The binder covered a largely acidic surface of an HPr domain-containing protein from unclassified Candidatus Omnitrophota, where aspartate-bearing loops met a group of strands and the end of a helix.

Target: MDKVEQEIVVNNIHGLHARPAALFVQIANKFDSAVQLEKDGDIVDGKSIIAVLSLGVTKGTRIKLMLEGDDANEAFMELRKFLEENNA

Starting antibody Fv: VH: QVQLVQSGAEVKKPGASVKVSCKASGYTFTDYRIHWVRQAPGQGLEWMGYIKPSTGTTKYHQNFKDRVTMTRDTSISTAYMELSRLRSDDTAVYYCARELLRGQPNSALAYWGQGTTVTVSS VL: DIVMSQSPSSLSASVGDRVTITCKSSQSLLSMTGKNYFLAWYQQKPGKSPKLLIYWASTLASGVPDRFSGSGSGTDFTLTISSLQPEDFATYYCQQSKSGRTFGQGTKLEIK

The two are predicted to dock like this:
């Protein structure tokens, strides 16, 4: 199964608000795989900026990154890197 | 008017390699993955893997991972599949196929080449 | 690999008959989002390339006659031809696309 599920502690200084959310979605849209984020039981579409913003993810938040598709491993490597990088 | 045209039939000896070409037309070549599927005489279909022409990224089925190389030349809209260390049980028709829709995960295979017969005999 | 098993291996039918072909997968083909099953059906005539009939278990591919339909869920899927035509005599394959691609072994449909 080309499915990846991994819990990640978000280390981006701005979490997933405004600009980081847009960048996350931009990265996710490079891939054909389905992308989902889960926080506190809420699952959202990781390719929808509105849905990503609705999670209210800040630095230090633990989320689950869930991917399924032919390119899931490639998508995981880029999205995990983005979430874990401490870039301003 | 999507069309995939493959290279002609090949006869090879065990231990040799074969390289099959697949020329695409009627669409933007770099927008869709090209898959390779083979069919031994009287047998079913066997998926070998794909190439993403925009990046050259490949994914191979485990049974072929150590013998297959998939490449492309975007300047002539052509994909290639090379199978090395051929055995008699590699005798088959080899198809290239394009995915149905751009950007859809786990796509079905909508457009097929005419097939290339590869015969491996001693 | 996800194993795909088709039934029957062959069948004979007359023009006008309703025909069903079944396909079972070793794992659920439901997508992570729950919206689609990653299952397709193909028709292949002797000496010809496969032709896509159905994708996402039940969506008819462009240009395919509406006498073809797909149904099923989870691990159990069916291709139905509601009124068999002379041009429908062929071999039919199901295919999973949830993890790589695996085809069923095929069902040969013959005229009688």

All structures and binding outcomes here were computed, not measured. Numbering is sequential along each chain, with binder residues marked VH or VL.

At the start, VH Arg33 formed salt bridges with target Asp32 and Asp71, VH Lys59 with target Asp2, and VL Arg101 with target Asp70, whose backbone was hydrogen-bonded to VH Tyr50. VL Met32 lay across target Ala34, Gln36, Met66, Leu67 and Glu68.

The first mutant combined VL Phe38Tyr and VL Ala61Gln. The phenylalanine had grazed target Glu68, and the alanine had no steady contact. With these mutations, predicted affinity was preserved, and the parent was kept. The new hydroxyl hydrogen-bonded to Glu68, perhaps only repaying the cost of displacing water.

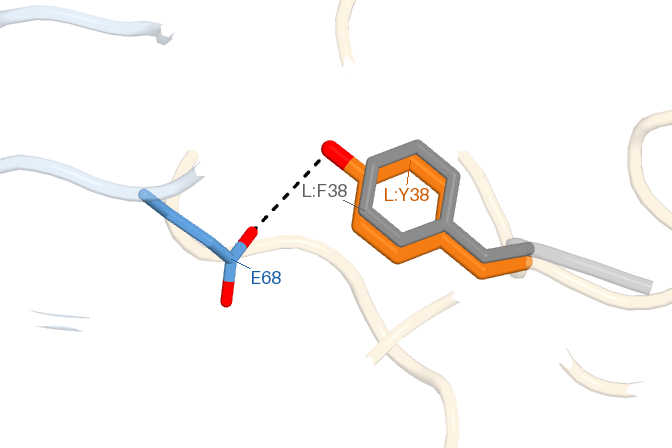
VL Phe38Tyr beside target Glu68, with the old side chain gray, the new one orange and the target blue. Dashes in these pictures mark polar contacts in a single prediction; a bond that most other predictions lack is treated as absent in the text.

VH Gly103Arg, again with VL Ala61Gln, replaced a glycine that brushed target Asp32. This variant showed essentially unchanged binding in the model and was not retained. The arginine bonded to the backbone of target Asn29 but formed no salt bridge.

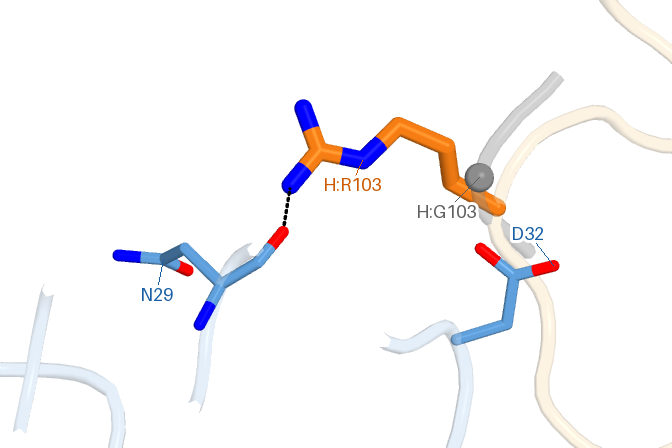
VH Gly103Arg with target Asn29 and Asp32.

VL Met32Asp, Lys98Tyr and Arg101Gly replaced the methionine on the strands, a lysine skimming target Asp2 and Glu68, and the arginine paired with target Asp70. The set was a large predicted loss for binding. No reliable pose emerged, plausibly because packing and a salt bridge were sacrificed while negative charge was added.

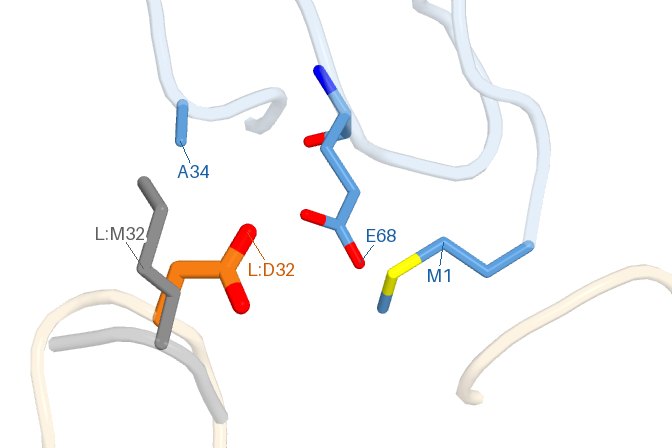
VL Met32Asp with target Met1, Ala34 and Glu68, the parent overlaid on the mutant pose.

VH Tyr50Asn, VL Gln27Tyr and VL Met32Trp changed the ring against target Asp70, a glutamine without steady contacts, and the same methionine. Given these, the binder was expected to bind far worse. Its placement became uncertain. Tryptophan may have fitted the strands less well than flexible methionine, though the lost tyrosine could also have mattered.

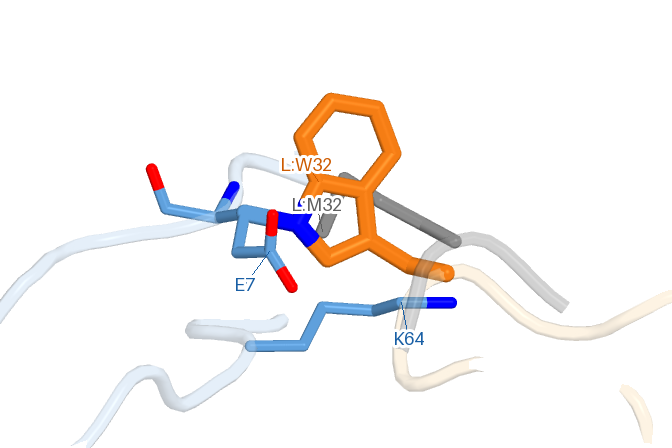
VL Met32Trp with target Glu7 and Lys64, the parent overlaid on the mutant pose.

VH Pro105Ala, VL Ser31Thr and VL Lys98Gln altered light contacts: the proline's with target Asp32 and Ser33, the serine's with Glu68, and the lysine's with Asp2 and Glu68. Compared with the parent, they were predicted to reduce affinity sharply. The complex could not be modelled confidently. Such faint contacts hardly explained this, although proline may have braced its loop.

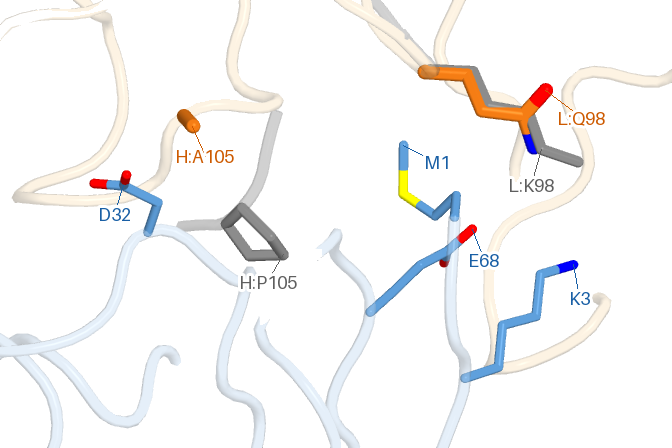
VH Pro105Ala and VL Lys98Gln with target Met1, Lys3, Asp32 and Glu68, the parent overlaid on the mutant pose.

VH Thr57Asn and VL Leu30His changed residues that just reached target Glu74 and Glu68, respectively. The mutant was computed to bind less tightly than the parent. The asparagine lost its contact, the histidine kept its own, and VH Lys52 gained a salt bridge to target Asp32, leaving the decline without a clear cause.

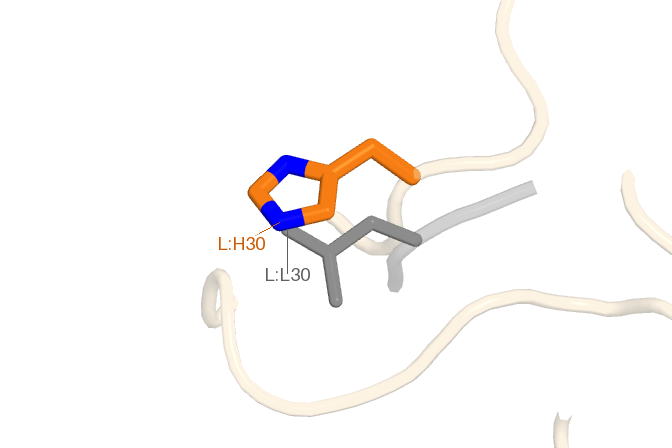
The site of VL Leu30His.

VH Gly103Arg, beside target Asp32, was next paired with VH Ala108Met, at a position with no steady contact. Here predicted affinity climbed, and the mutant became the parent. The arginine now formed a salt bridge with Asp32 and bonded to the target Asn29 backbone, despite nearing target Lys47. VH Pro105 settled against target Ser33 and made a backbone hydrogen bond with Asp70. Since the arginine had brought no gain earlier, the methionine may have helped arrange the loop without itself engaging the target.

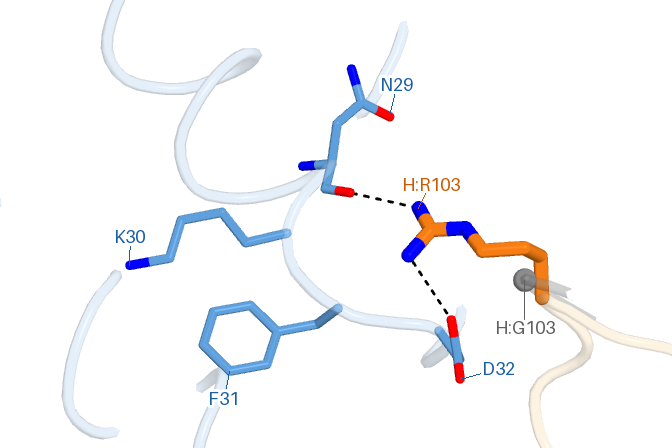
VH Gly103Arg with target Asn29, Lys30, Phe31 and Asp32.

VL Phe38Tyr, at the edge of target Glu68, returned with VL Ala57Gly, which lay off the interface. The variant showed about the same computed binding and was set aside. Tyrosine both packed against and hydrogen-bonded to Glu68, apparently to little net benefit.

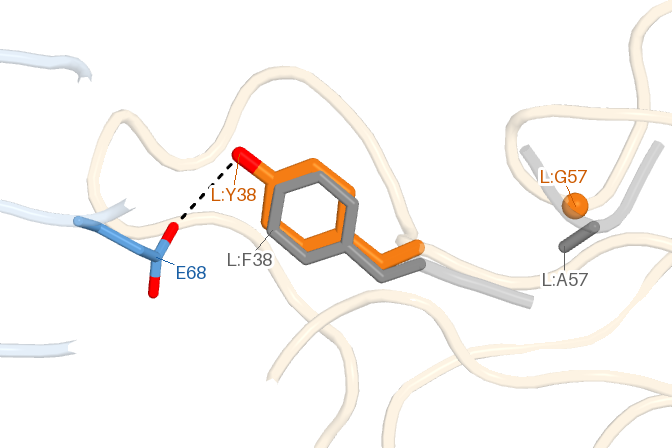
VL Phe38Tyr and Ala57Gly with target Glu68.

VH Asn106Arg, VL Leu30Arg and VL Met32Glu put charges on residues that had met target Gly69, the fringe of Glu68 and the strand patch, respectively. Together they were a severe loss for predicted binding. No dependable pose was found. Glutamate probably suited the partly nonpolar patch poorly, but its effect was not isolated.

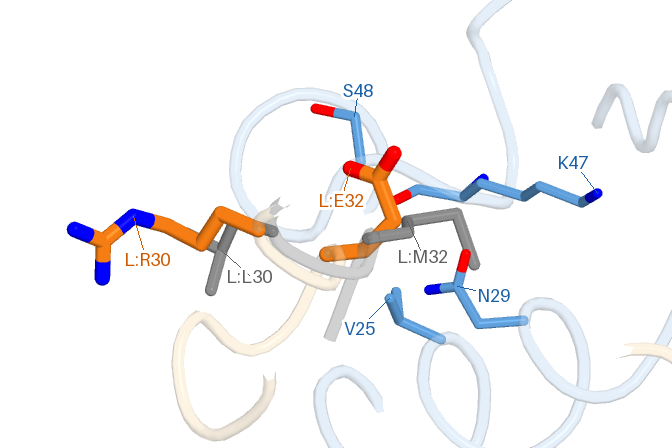
VL Met32Glu and Leu30Arg with target Val25, Asn29, Lys47 and Ser48, the parent overlaid on the mutant pose.

VH Asn106Ser, VL Ser31Asn and VL Met32Gly changed residues facing those same three sites. With this set, the binder was likewise expected to bind much worse. Its position was again unresolved, consistent with glycine offering no side chain to cover the strands.

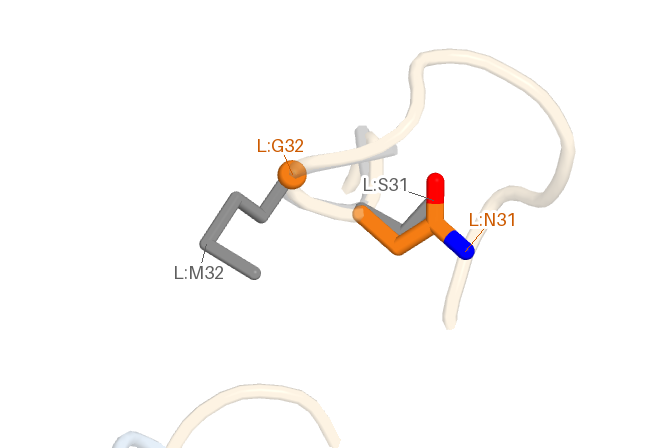
VL Met32Gly and Ser31Asn, the parent overlaid on the mutant pose.

VH Leu100Ala, VH Met108Ala and VL Ser97Thr involved no residue in steady contact with the target. Relative to the parent, they were predicted to reduce affinity. VH Pro105 gave up its contacts with target Ser33 and Asp70 and leaned on Asp32. This fitted a loop-shaping role for VH Met108, without proving it.

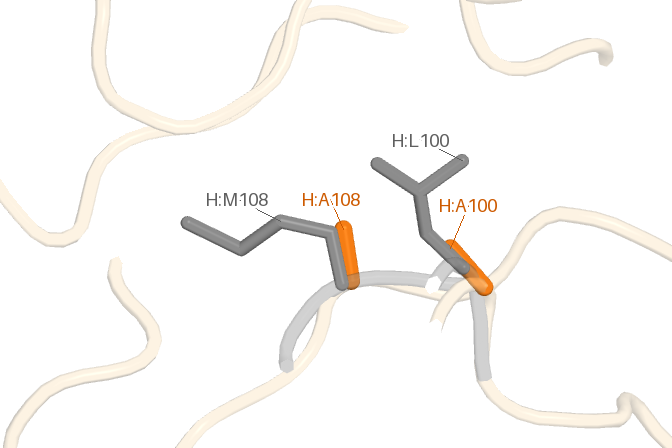
The sites of VH Leu100Ala and Met108Ala.

VH Tyr50Asp and VL Phe38Val removed one ring resting on target Asp70 and another grazing Glu68. The mutant bound less tightly than the parent in the model. The new aspartate sat near Asp70, where repulsion was likely, and the valine made no steady contact.

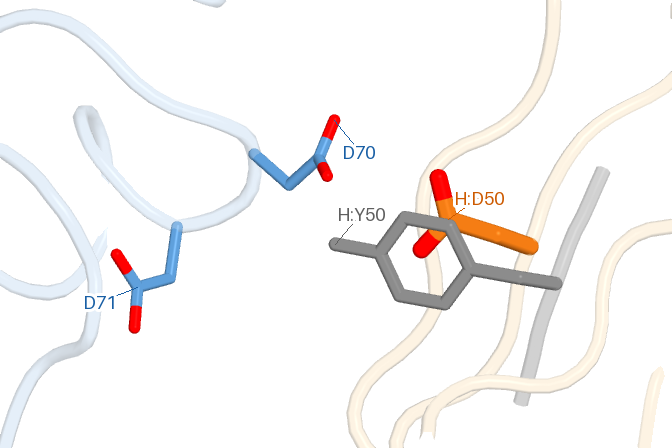
VH Tyr50Asp with target Asp70 and Asp71.

VH Ser107Asp was combined with VL Phe38Tyr and Ala61Gln. Of the old residues, only the phenylalanine had reached the target, faintly, at Glu68. Where all three were made, predicted affinity rose, and they were carried forward. The tyrosine bonded to Glu68 and packed against target Met1, while VH Tyr50 gained a hydrogen bond to target Asp70 and VH Lys52 one to the target Lys30 backbone. Neither of the other new residues made steady contact. Because the VL pair had been neutral in the starting design, the aspartate may have acted indirectly, or the mutations may have depended on one another.

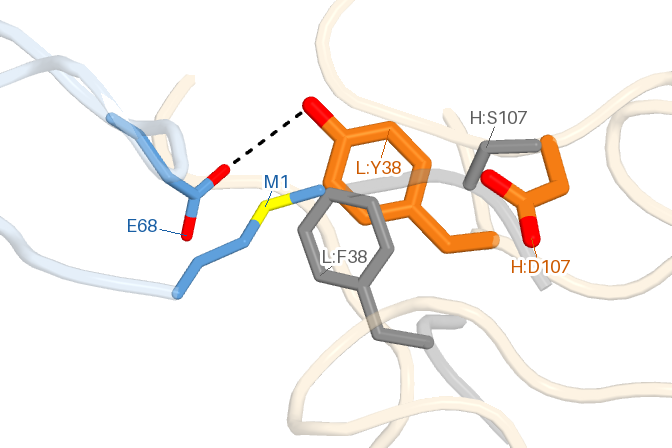
VL Phe38Tyr and VH Ser107Asp with target Met1 and Glu68.

VH Arg103His and VL Ser97Tyr replaced an arginine now engaging target Phe31, Asp32 and Lys47, and a serine brushing target Met1. This variant showed greatly reduced predicted binding. Histidine, shorter and mostly uncharged, scarcely reached Asp32, and the tyrosine found no steady partner. The lost salt bridge was a likely contributor.

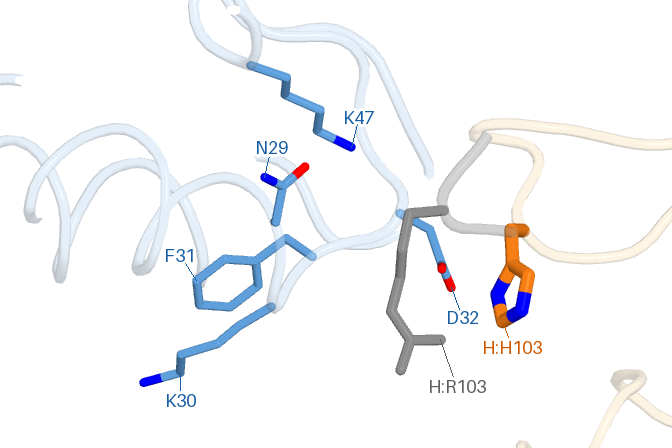
VH Arg103His with target Asn29, Lys30, Phe31, Asp32 and Lys47.

VH Tyr50His, VL Tyr38Trp and VL Ser99Gly exchanged the tyrosines bonded to target Asp70 and Glu68, and a serine close to Met1. The combination was a predicted loss for binding. Tryptophan kept the bond to Glu68 but left Met1, and histidine touched Asp70 without hydrogen bonding, suggesting that an aromatic ring alone was insufficient.

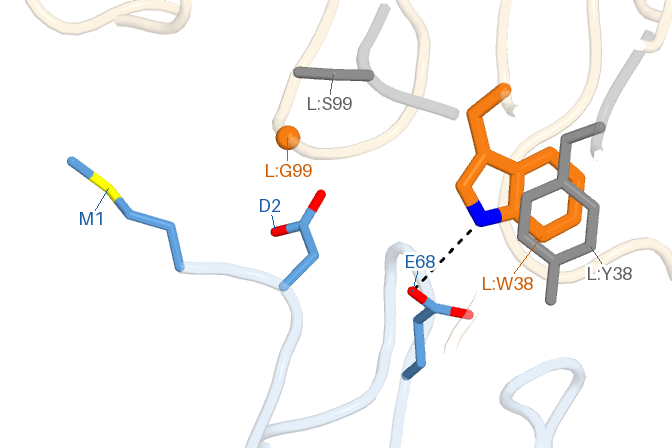
VL Tyr38Trp and Ser99Gly with target Met1, Asp2 and Glu68.

VH Arg102Asn, VL Ser97Asp and VL Lys98Ser changed residues grazing target Asn29 and Met1, and a lysine paired with target Glu68 but close to Lys3. So altered, the binder was expected to bind much as before, and the parent stood. The new serine made a backbone hydrogen bond with Met1, which, along with relieved repulsion, may have offset the lost salt bridge.

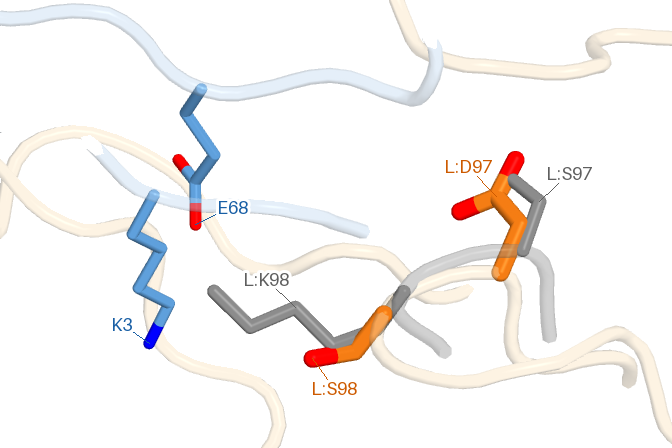
VL Lys98Ser and Ser97Asp with target Lys3 and Glu68.

VH Gln104Ser, VL Lys98Trp and VL Ser99Val replaced a glutamine skimming target Asp32, that same lysine, and the serine near target Met1. Against the parent, they were predicted to lower affinity steeply. Tryptophan lay against target Lys3 and valine against Asp2, but the binder shifted, and VH Tyr50 and Lys52 lost bonds to the target. The added bulk may have displaced it.

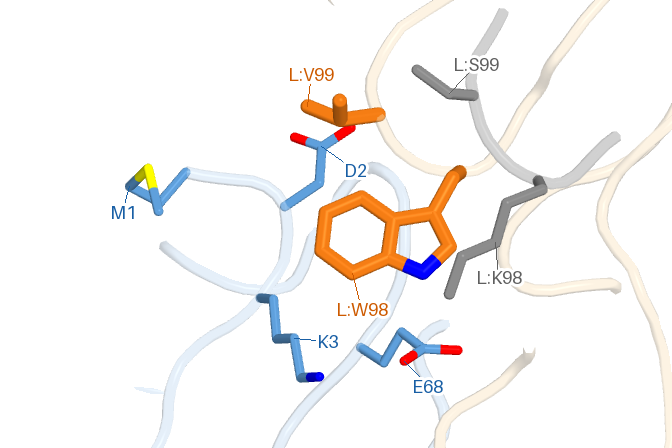
VL Lys98Trp and Ser99Val with target Met1, Asp2, Lys3 and Glu68.

VH Arg103His and VL Arg101Lys replaced the arginines paired with target Asp32 and Asp70. The mutant was computed to bind far less tightly than the parent. No trustworthy pose remained. Lysine preserved the charge but not arginine's broad bonding group, though the histidine alone might have accounted for the loss.

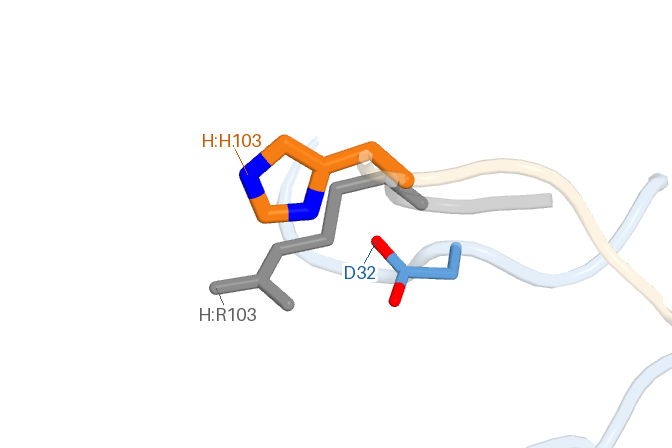
VH Arg103His with target Asp32, the parent overlaid on the mutant pose.

The best design carried VH Gly103Arg, Ser107Asp and Ala108Met with VL Phe38Tyr and Ala61Gln. It had a confidently modelled interface and was predicted to bind far better than the starting Fv.

Its sequence: VH: QVQLVQSGAEVKKPGASVKVSCKASGYTFTDYRIHWVRQAPGQGLEWMGYIKPSTGTTKYHQNFKDRVTMTRDTSISTAYMELSRLRSDDTAVYYCARELLRRQPNDMLAYWGQGTTVTVSS VL: DIVMSQSPSSLSASVGDRVTITCKSSQSLLSMTGKNYYLAWYQQKPGKSPKLLIYWASTLQSGVPDRFSGSGSGTDFTLTISSLQPEDFATYYCQQSKSGRTFGQGTKLEIK

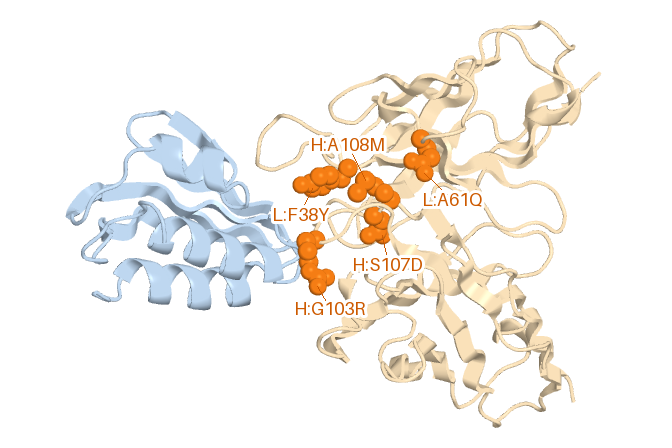
The final complex, with the target pale blue, the binder pale orange and side chains differing from the start as orange spheres.

The predictions favored long, positively charged side chains around the target's acidic loops: VH Arg33, Lys52 and Arg103 at Asp32, VH Lys52 also at Asp71, and VH Lys59 and VL Arg101 at Asp70. They favored hydrogen-bonding tyrosines at VH 50 and VL 38, and a flexible, nonpolar methionine at VL 32 across the strands. Both gains included changes in the third VH binding loop, at 107 or 108, that made no steady target contact, so support for that loop probably mattered too.

The predictions disfavored mutants that replaced VL Met32, placed an acid at VH 50, put histidine at VH 103 or crowded VL 98 and 99. Each of those changes came with others, so the blame assigned to any one remained an inference.